The target is threonylcarbamoyl-AMP synthase from Enterobacterales.

Target sequence: MHKEDFLISLKHCVKELYLGGIIIYPTEAVFGFGCDPENKTAVEKLIFLKNRSLNKGFILISNDYNQLKSYVDEYKISSIKRDYMFSYWPGPTTFIVPASRQTPIWLTGKFDSLAIRVSNHPGIKALCNKFGKPIISTSANLANQKPCRTFEDVIKKFGKSFPILLGETYGLKRPSEIRNIITGDLIRKG

Starting minibinder sequence: MVKVFEKLFKDYGLYFVVNILFSLASKGNFELLDDALEAIKQSDGKFDQYYDRFLKFAEMYRKQ

Computed backbone of the complex, before any changes:
Amino acid sequence: MHKEDFLISLKHCVKELYLGGIIIYPTEAVFGFGCDPENKTAVEKLIFLKNRSLNKGFILISNDYNQLKSYVDEYKISSIKRDYMFSYWPGPTTFIVPASRQTPIWLTGKFDSLAIRVSNHPGIKALCNKFGKPIISTSANLANQKPCRTFEDVIKKFGKSFPILLGETYGLKRPSEIRNIITGDLIRKG
Amino acid sequence: MVKVFEKLFKDYGLYFVVNILFSLASKGNFELLDDALEAIKQSDGKFDQYYDRFLKFAEMYRKQ
Repeated sequence: MHKEDFLISLKHCVKELYLGGIIIYPTEAVFGFGCDPENKTAVEKLIFLKNRSLNKGFILISNDYNQLKSYVDEYKISSIKRDYMFSYWPGPTTFIVPASRQTPIWLTGKFDSLAIRVSNHPGIKALCNKFGKPIISTSANLANQKPCRTFEDVIKKFGKSFPILLGETYGLKRPSEIRNIITGDLIRKG
Repeated sequence: MVKVFEKLFKDYGLYFVVNILFSLASKGNFELLDDALEAIKQSDGKFDQYYDRFLKFAEMYRKQ
């Protein structure tokens, strides 16, 4: 992959994020759909494309917990639980955390919690650094379809309908593990 | 405007249609939204699997 092509793809993806559109980008296991978590219409378009229940929350991803912390009610997380969560990050583990009062309701659904992950994937780092905010993360597939693992999978399924950040997944076979930090429950096995 | 939407939607994929519908709904253009929904219904099955979902999201915006 040429650095110039990556930078062009990054610029296009970040522009689309600012315009309330949807992008496709590589993560540790699969390509993901992303959008601006603060743009209600963008999130609702993604709910539509995924045929997702309006009652489900969303995963927010960033390379930097500082971009995520304003969404989290940190006072409800003990120091021991906070250290436990950070021992997994950066990495392919998603935690369900208490949502702050500032968190938009379209991110939490009917719950007072949200799912977050800190990733060191270079594409996610570039996106979040340039965009200045965390990004919604869900697998890049329509409802009941298998996820895309390669750039060729993305092109075959979607063509160029969405801006695509150039890059590769890390080849992980499974999506991120999901744990609830308060209850300790394992929601999804990685 | 039904015929205009039908011709327009013939050449474009799902994401383009989603963008049009959500733009019309978010701006409160419900007469045009209804025309676009009718065009989807008459699209020779291209968007049939999404039609009930389009209606659900349209109704959500009408109630705002």

All structures and binding outcomes here are a model's predictions, not experimental measurements.

## Trial 1: Helices 2 and 4

The binder takes V18I, R53Q, K56E and F57Y, and predicted affinity falls. In the starting design, the first reference, V18, R53 and F57 all lie against target F48, and R53 also hydrogen-bonds to its backbone. Binder K56 only grazes target L54. The variant cannot be placed reliably, so its contacts are unknown. The shorter glutamine may miss the backbone, or the tyrosine hydroxyl may suit its nonpolar surroundings poorly. The reference stays.

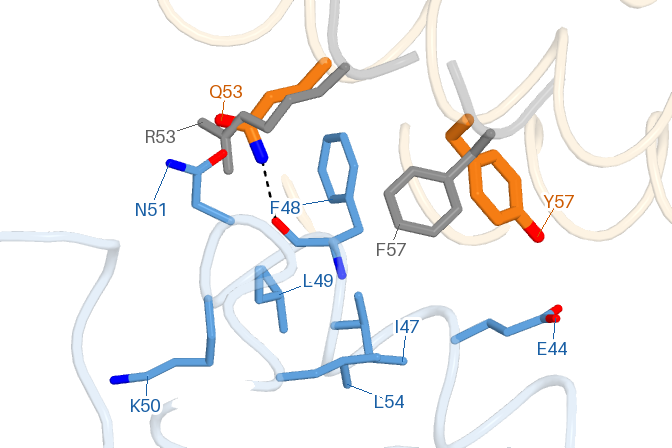
Binder R53Q and F57Y near target I47, F48, N51 and L54, with old side chains gray, new ones orange and target residues blue. These views use one predicted model apiece and draw its polar contacts as dashes; the description keeps to bonds found in a majority of the models.

## Trial 2: Aromatic exchanges

F54W and Y61F together make the binder much less likely to bind, by the model. In the reference, binder F54 rests on target F48, and binder Y61 hydrogen-bonds to target E44. Tryptophan demands more room, while phenylalanine lacks the hydroxyl for that bond. Either could account for the loss, and no dependable pose emerges to distinguish them.

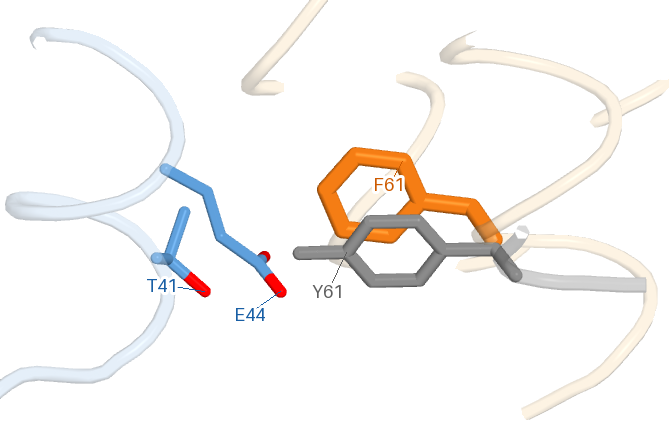
Binder Y61F beside target T41 and E44.

## Trial 3: Aliphatic side chains

With V18M and F54V, the design ranks far lower. Binder V18, on helix 2, ordinarily meets target K45 and F48, while binder F54 reaches F48 from helix 4. The variant's position is uncertain. Both replacements are hydrophobic, but one is longer and the other much smaller, which suggests that shape matters around this target ring.

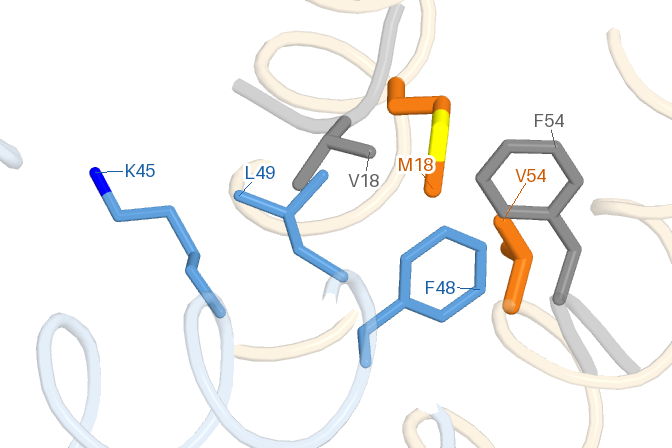
Binder V18M and F54V near target K45, F48 and L49, overlaid on the reference pose.

## Trial 4: Polar replacements

The calculation strongly disfavors F22K with Y61N and settles on no convincing arrangement. The ring of binder F22 spans target T41, E44, K45 and F48, and binder Y61 adjoins it at E44. Lysine could in principle pair with that glutamate, but offers no flat surface, and asparagine reaches less far than tyrosine. Removing both rings probably strips much of the cover from this target helix.

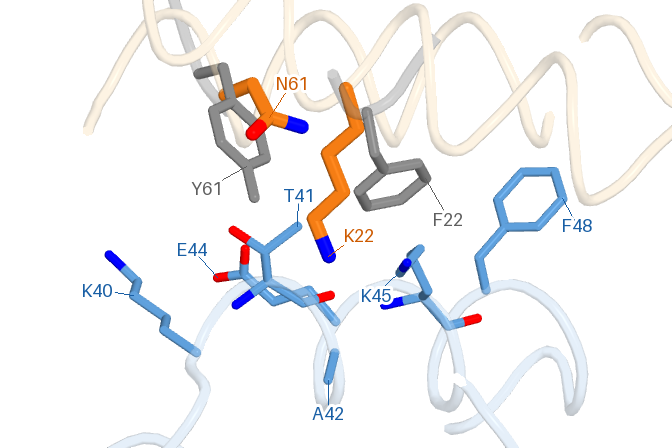
Binder F22K and Y61N near target T41, E44, K45 and F48, overlaid on the reference pose.

## Trial 5: Two phenylalanines

Predicted affinity falls steeply with F54L and F57Y. These binder residues sit a turn apart on helix 4, where both contact target F48 and F57 extends to target I47 and L54. No trustworthy pose results. F57Y also appears in the milder loss of trial 1, but the accompanying substitutions differ, so the extra cost cannot be assigned to F54L.

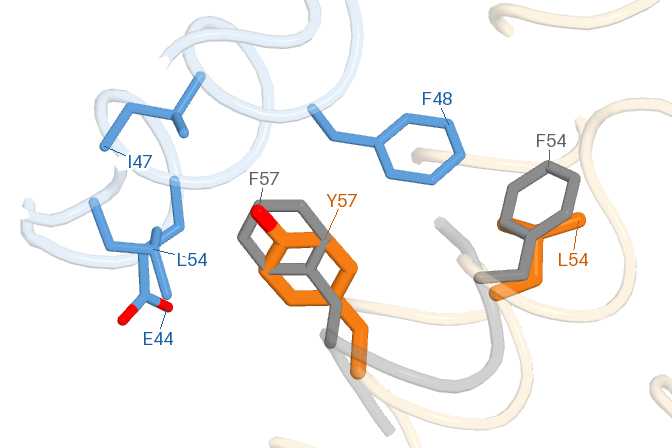
Binder F57Y and F54L near target E44, I47, F48 and L54.

## Trial 6: Hydroxyls and bulk

The combination of Y15F, Y50W, F54Y and K56L is computed to be highly unfavorable. Binder Y15 normally nestles among target I22, L49 and F162 and hydrogen-bonds to the I22 backbone. Binder Y50 and K56 make only glancing contact. The variant loses a bonding hydroxyl at 15 and adds one beside target F48 at 54. Both are plausible liabilities, though the model finds no clear pose to test against.

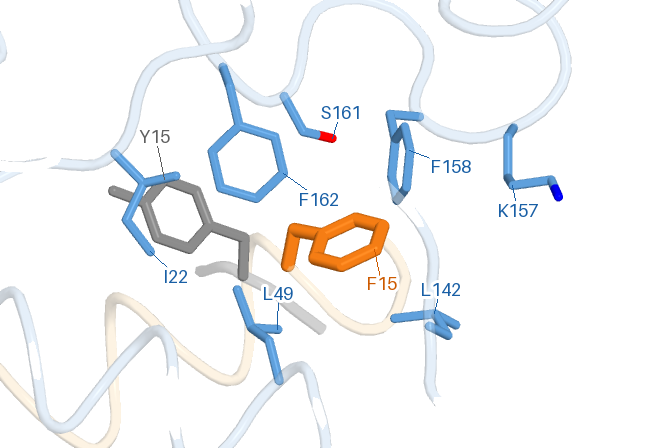
Binder Y15F near target I22, L49, S161 and F162.

## Trial 7: Shorter side chains

V18A with R53K ranks far below the reference, with no reliable placement. Alanine offers less surface to target K45 and F48 than binder V18 does. Lysine retains the charge of binder R53, but lacks its flat guanidinium group, which suits both packing and hydrogen bonding near target F48 and N51. Preserving the charge is not enough to sustain this pair of substitutions.

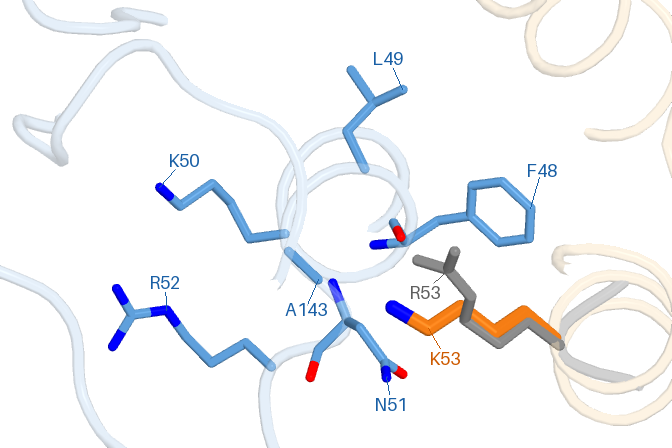
Binder R53K near target F48, L49 and N51, overlaid on the reference pose.

## Trial 8: Along helix 2

Carrying L14V, N19Q, F22H and F54L, the binder is far less likely to bind, by the model. In the reference, binder L14 touches target L49 and binder N19 hydrogen-bonds to target K45. Valine shortens the first side chain and glutamine lengthens the second, while binder positions 22 and 54 both lose phenyl rings that face target F48. The pose is unresolved, so no single cause stands out.

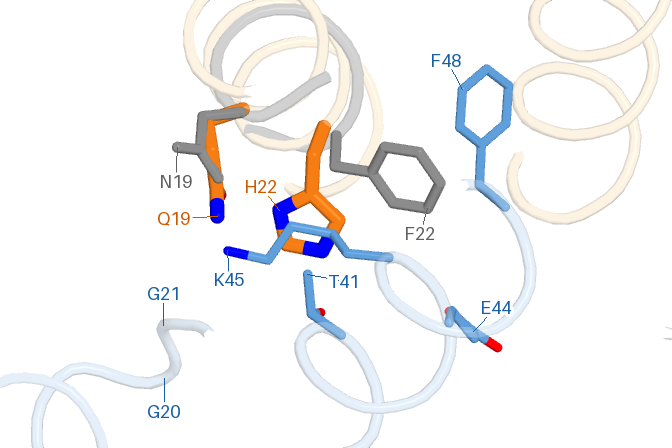
Binder F22H and N19Q near target T41, E44, K45 and F48, overlaid on the reference pose.

## Trial 9: The periphery

G13N, S26K, K27N and E31D are introduced together, and predicted affinity rises sharply. Binder G13, in a loop, has no lasting target contact, whereas N13 lies against target S161. Binder S26 only brushes target T41, but the longer K26 packs against it. Binder Y15 also gains a hydrogen bond to target E16. Positions 27 and 31 make no steady contact before or after.

The gain may come from extending the interface while leaving its hydrophobic center intact, though no substitution is tested alone. All four are carried forward in the new reference.

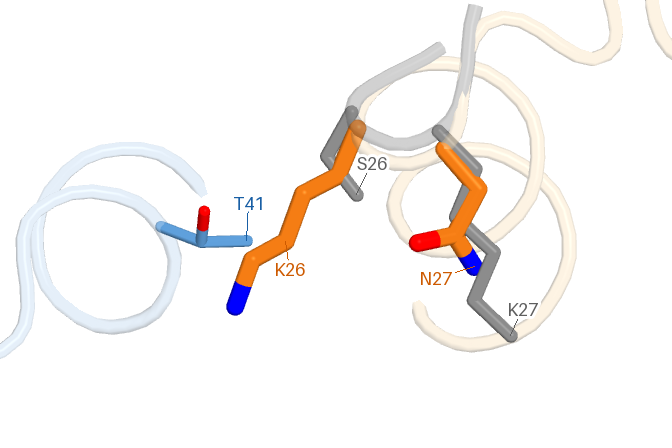
Binder S26K and K27N near target T41.

## Trial 10: Neighbors on helix 4

R53H and F54L are strongly disfavored by the calculation, and the binder shifts. Where binder R53 bonds to the backbone of target F48, H53 bonds to that of L49 and touches target N51, L142 and A143. Binder L54 has no steady contact.

On helix 2, binder L14 trades target L49 for F158, V18 leaves target K45, and K26 leaves target T41. Binder Y15 and L21 pick up target S161 and F48, respectively, but the new contacts apparently do not compensate.

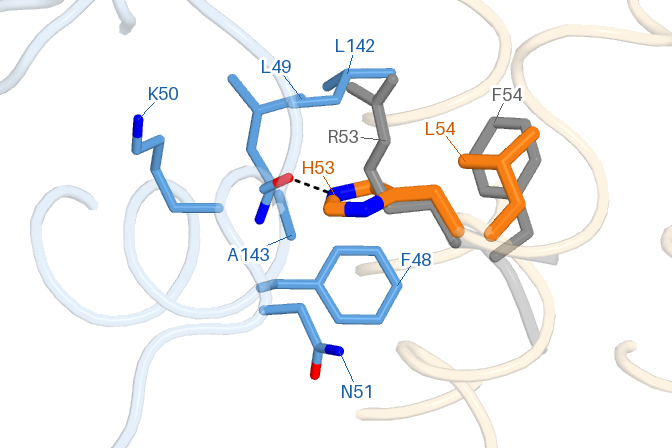
Binder R53H and F54L near target F48, L49, N51 and L142, with the old binder overlaid on the new pose.

## Trial 11: Positions 13 and 15

N13H with Y15F sends predicted affinity far down. Binder H13 only skims target S161, where N13 sits firmly. Binder F15 contacts target L49 and F162, but lacks the tyrosine's packing on target I22 and its hydrogen bonds to E16 and the I22 backbone. This second loss involving Y15F suggests that the hydroxyl anchors the ring, although histidine may share the cost.

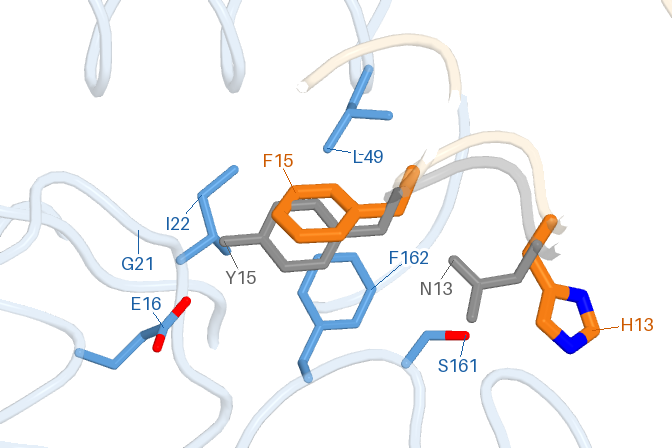
Binder Y15F and N13H near target E16, I22, S161 and F162.

## Trial 12: Across the central face

The set L14Y, F22I, R53T and F54L ranks much lower and yields no credible pose. Binder L14, lodged against target L49 and L142, becomes bulkier, while three binder residues bordering target F48 become smaller. Isoleucine and threonine also branch close to the backbone, so they probably cannot match the reach of phenylalanine and arginine.

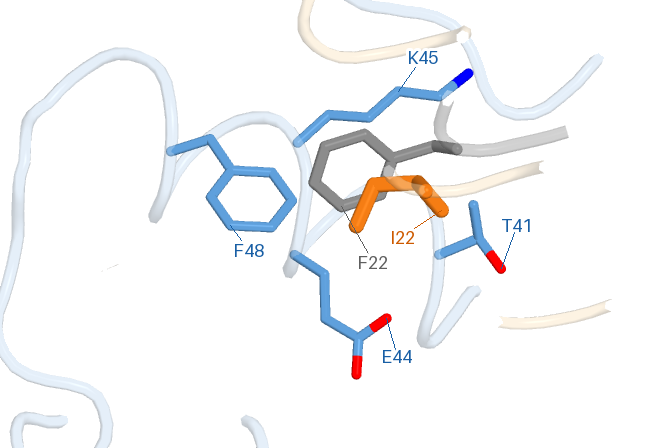
Binder F22I near target T41, E44, K45 and F48.

## Trial 13: Surface charge

Q42K and D48S are computed to be favorable. Neither binder position, on helices 3 and 4 respectively, has a steady target contact before or after. Binder M60 newly packs against target L54, but the contacts give no direct explanation. The added positive charge or an effect on the binder's fold might contribute. Both substitutions join the reference.

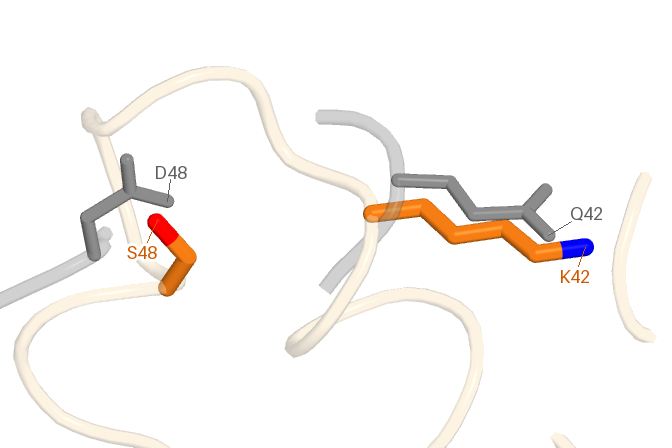
Binder Q42K and D48S, with no target residue close enough to be drawn.

## Trial 14: Positions 26 and 57

With K26R and F57L, the design is much less likely to bind, by the model. Binder R26 keeps only a faint touch on target T41. Binder F57 spans target E44, I47, F48 and L54, yet L57 holds none of them. Binder Y50 also loses target F48, M60 loses target L54, and Y61 loses a hydrogen bond to target T41. The ring may help seat all of helix 4, though its effect is not isolated.

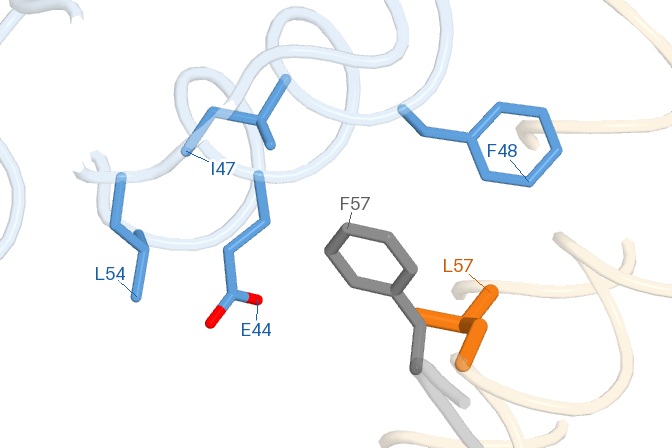
Binder F57L near target E44, I47, F48 and L54.

## Trial 15: Polar positions

N13T, K26E, N27R and D44G leave predicted affinity essentially unchanged. Binder T13 still touches target S161, without the hydrogen bond N13 makes in the current reference. Binder E26 keeps the packing on target T41 and adds a hydrogen bond. Binder positions 27 and 44 remain without steady contacts. Position 26 thus seems to accept either charge, though opposing effects could cancel. The reference is retained.

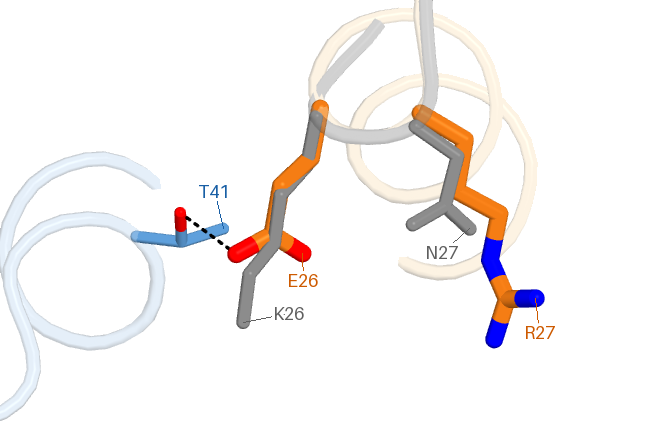
Binder K26E and N27R near target T41.

## Trial 16: Two rings on helix 2

The calculation heavily disfavors F16V with F22M, and the variant's placement is uncertain. Binder F16 has only marginal contact with target S161, whereas binder F22 covers target T41, E44, K45 and F48. Flexible methionine may be a poor stand-in for that rigid ring, but valine at 16 could also disturb the binder's own packing.

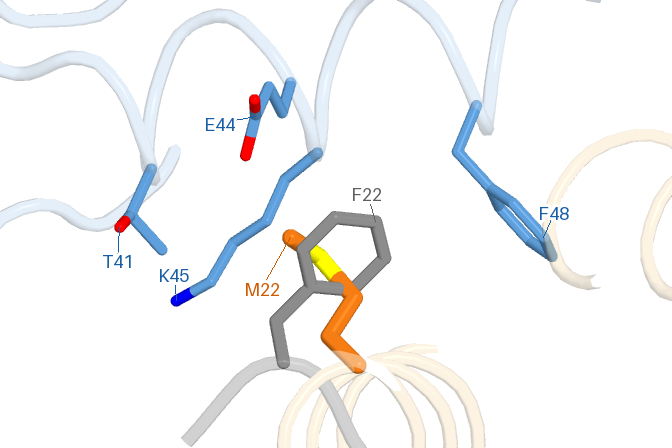
Binder F22M near target T41, E44, K45 and F48.

## Trial 17: Positions 48 and 57

S48D and F57V rank lower than the reference. The restored binder D48 makes no steady contact. Binder V57 keeps target F48 but gives up E44, I47 and L54, while binder M60 and Y61 lose their packing on target L54 and E44, respectively. Again, removing the ring seems to loosen helix 4. The drop is milder than in trial 14 despite a smaller side chain, so size alone does not explain it.

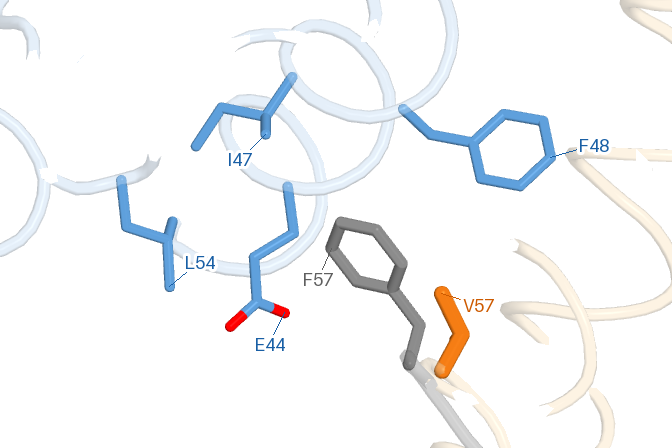
Binder F57V near target E44, I47, F48 and L54.

## What the predictions favor

The best design is the reference from trial 13, carrying G13N, S26K, K27N, E31D, Q42K and D48S. It ranks far above the start, and its interface is predicted with confidence.

Final sequence: MVKVFEKLFKDYNLYFVVNILFSLAKNGNFDLLDDALEAIKKSDGKFSQYYDRFLKFAEMYRKQ

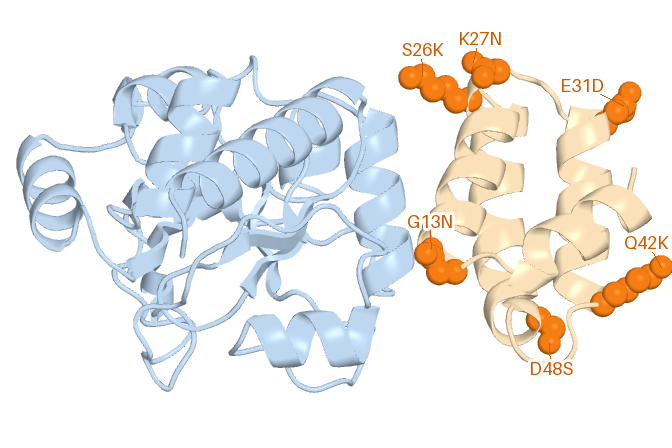
The final complex, with the target pale blue, the binder pale orange and side chains that differ from the start as orange spheres.

The predictions favor a close hydrophobic fit around target F48: phenylalanines at binder positions 22, 54 and 57, a compact valine at 18, and Y50 alongside. Binder L14 and M60 extend this surface to target L49 and L54, respectively.

Around that center, they favor well-placed hydrogen bonds: binder Y15 to target E16 and the I22 backbone, N19 to target K45, R53 to target N51 and the F48 backbone, and Y61 to target T41 and E44. The edges appear more tolerant, with asparagine or threonine at binder 13 facing target S161, and lysine or glutamate at binder 26 facing target T41.

Designs that resize the central side chains, make them more polar, remove the hydroxyl of binder Y15 or Y61, or replace binder R53 all rank lower. Since every trial combines substitutions, these preferences are inferred from recurring patterns and are not established for any position alone.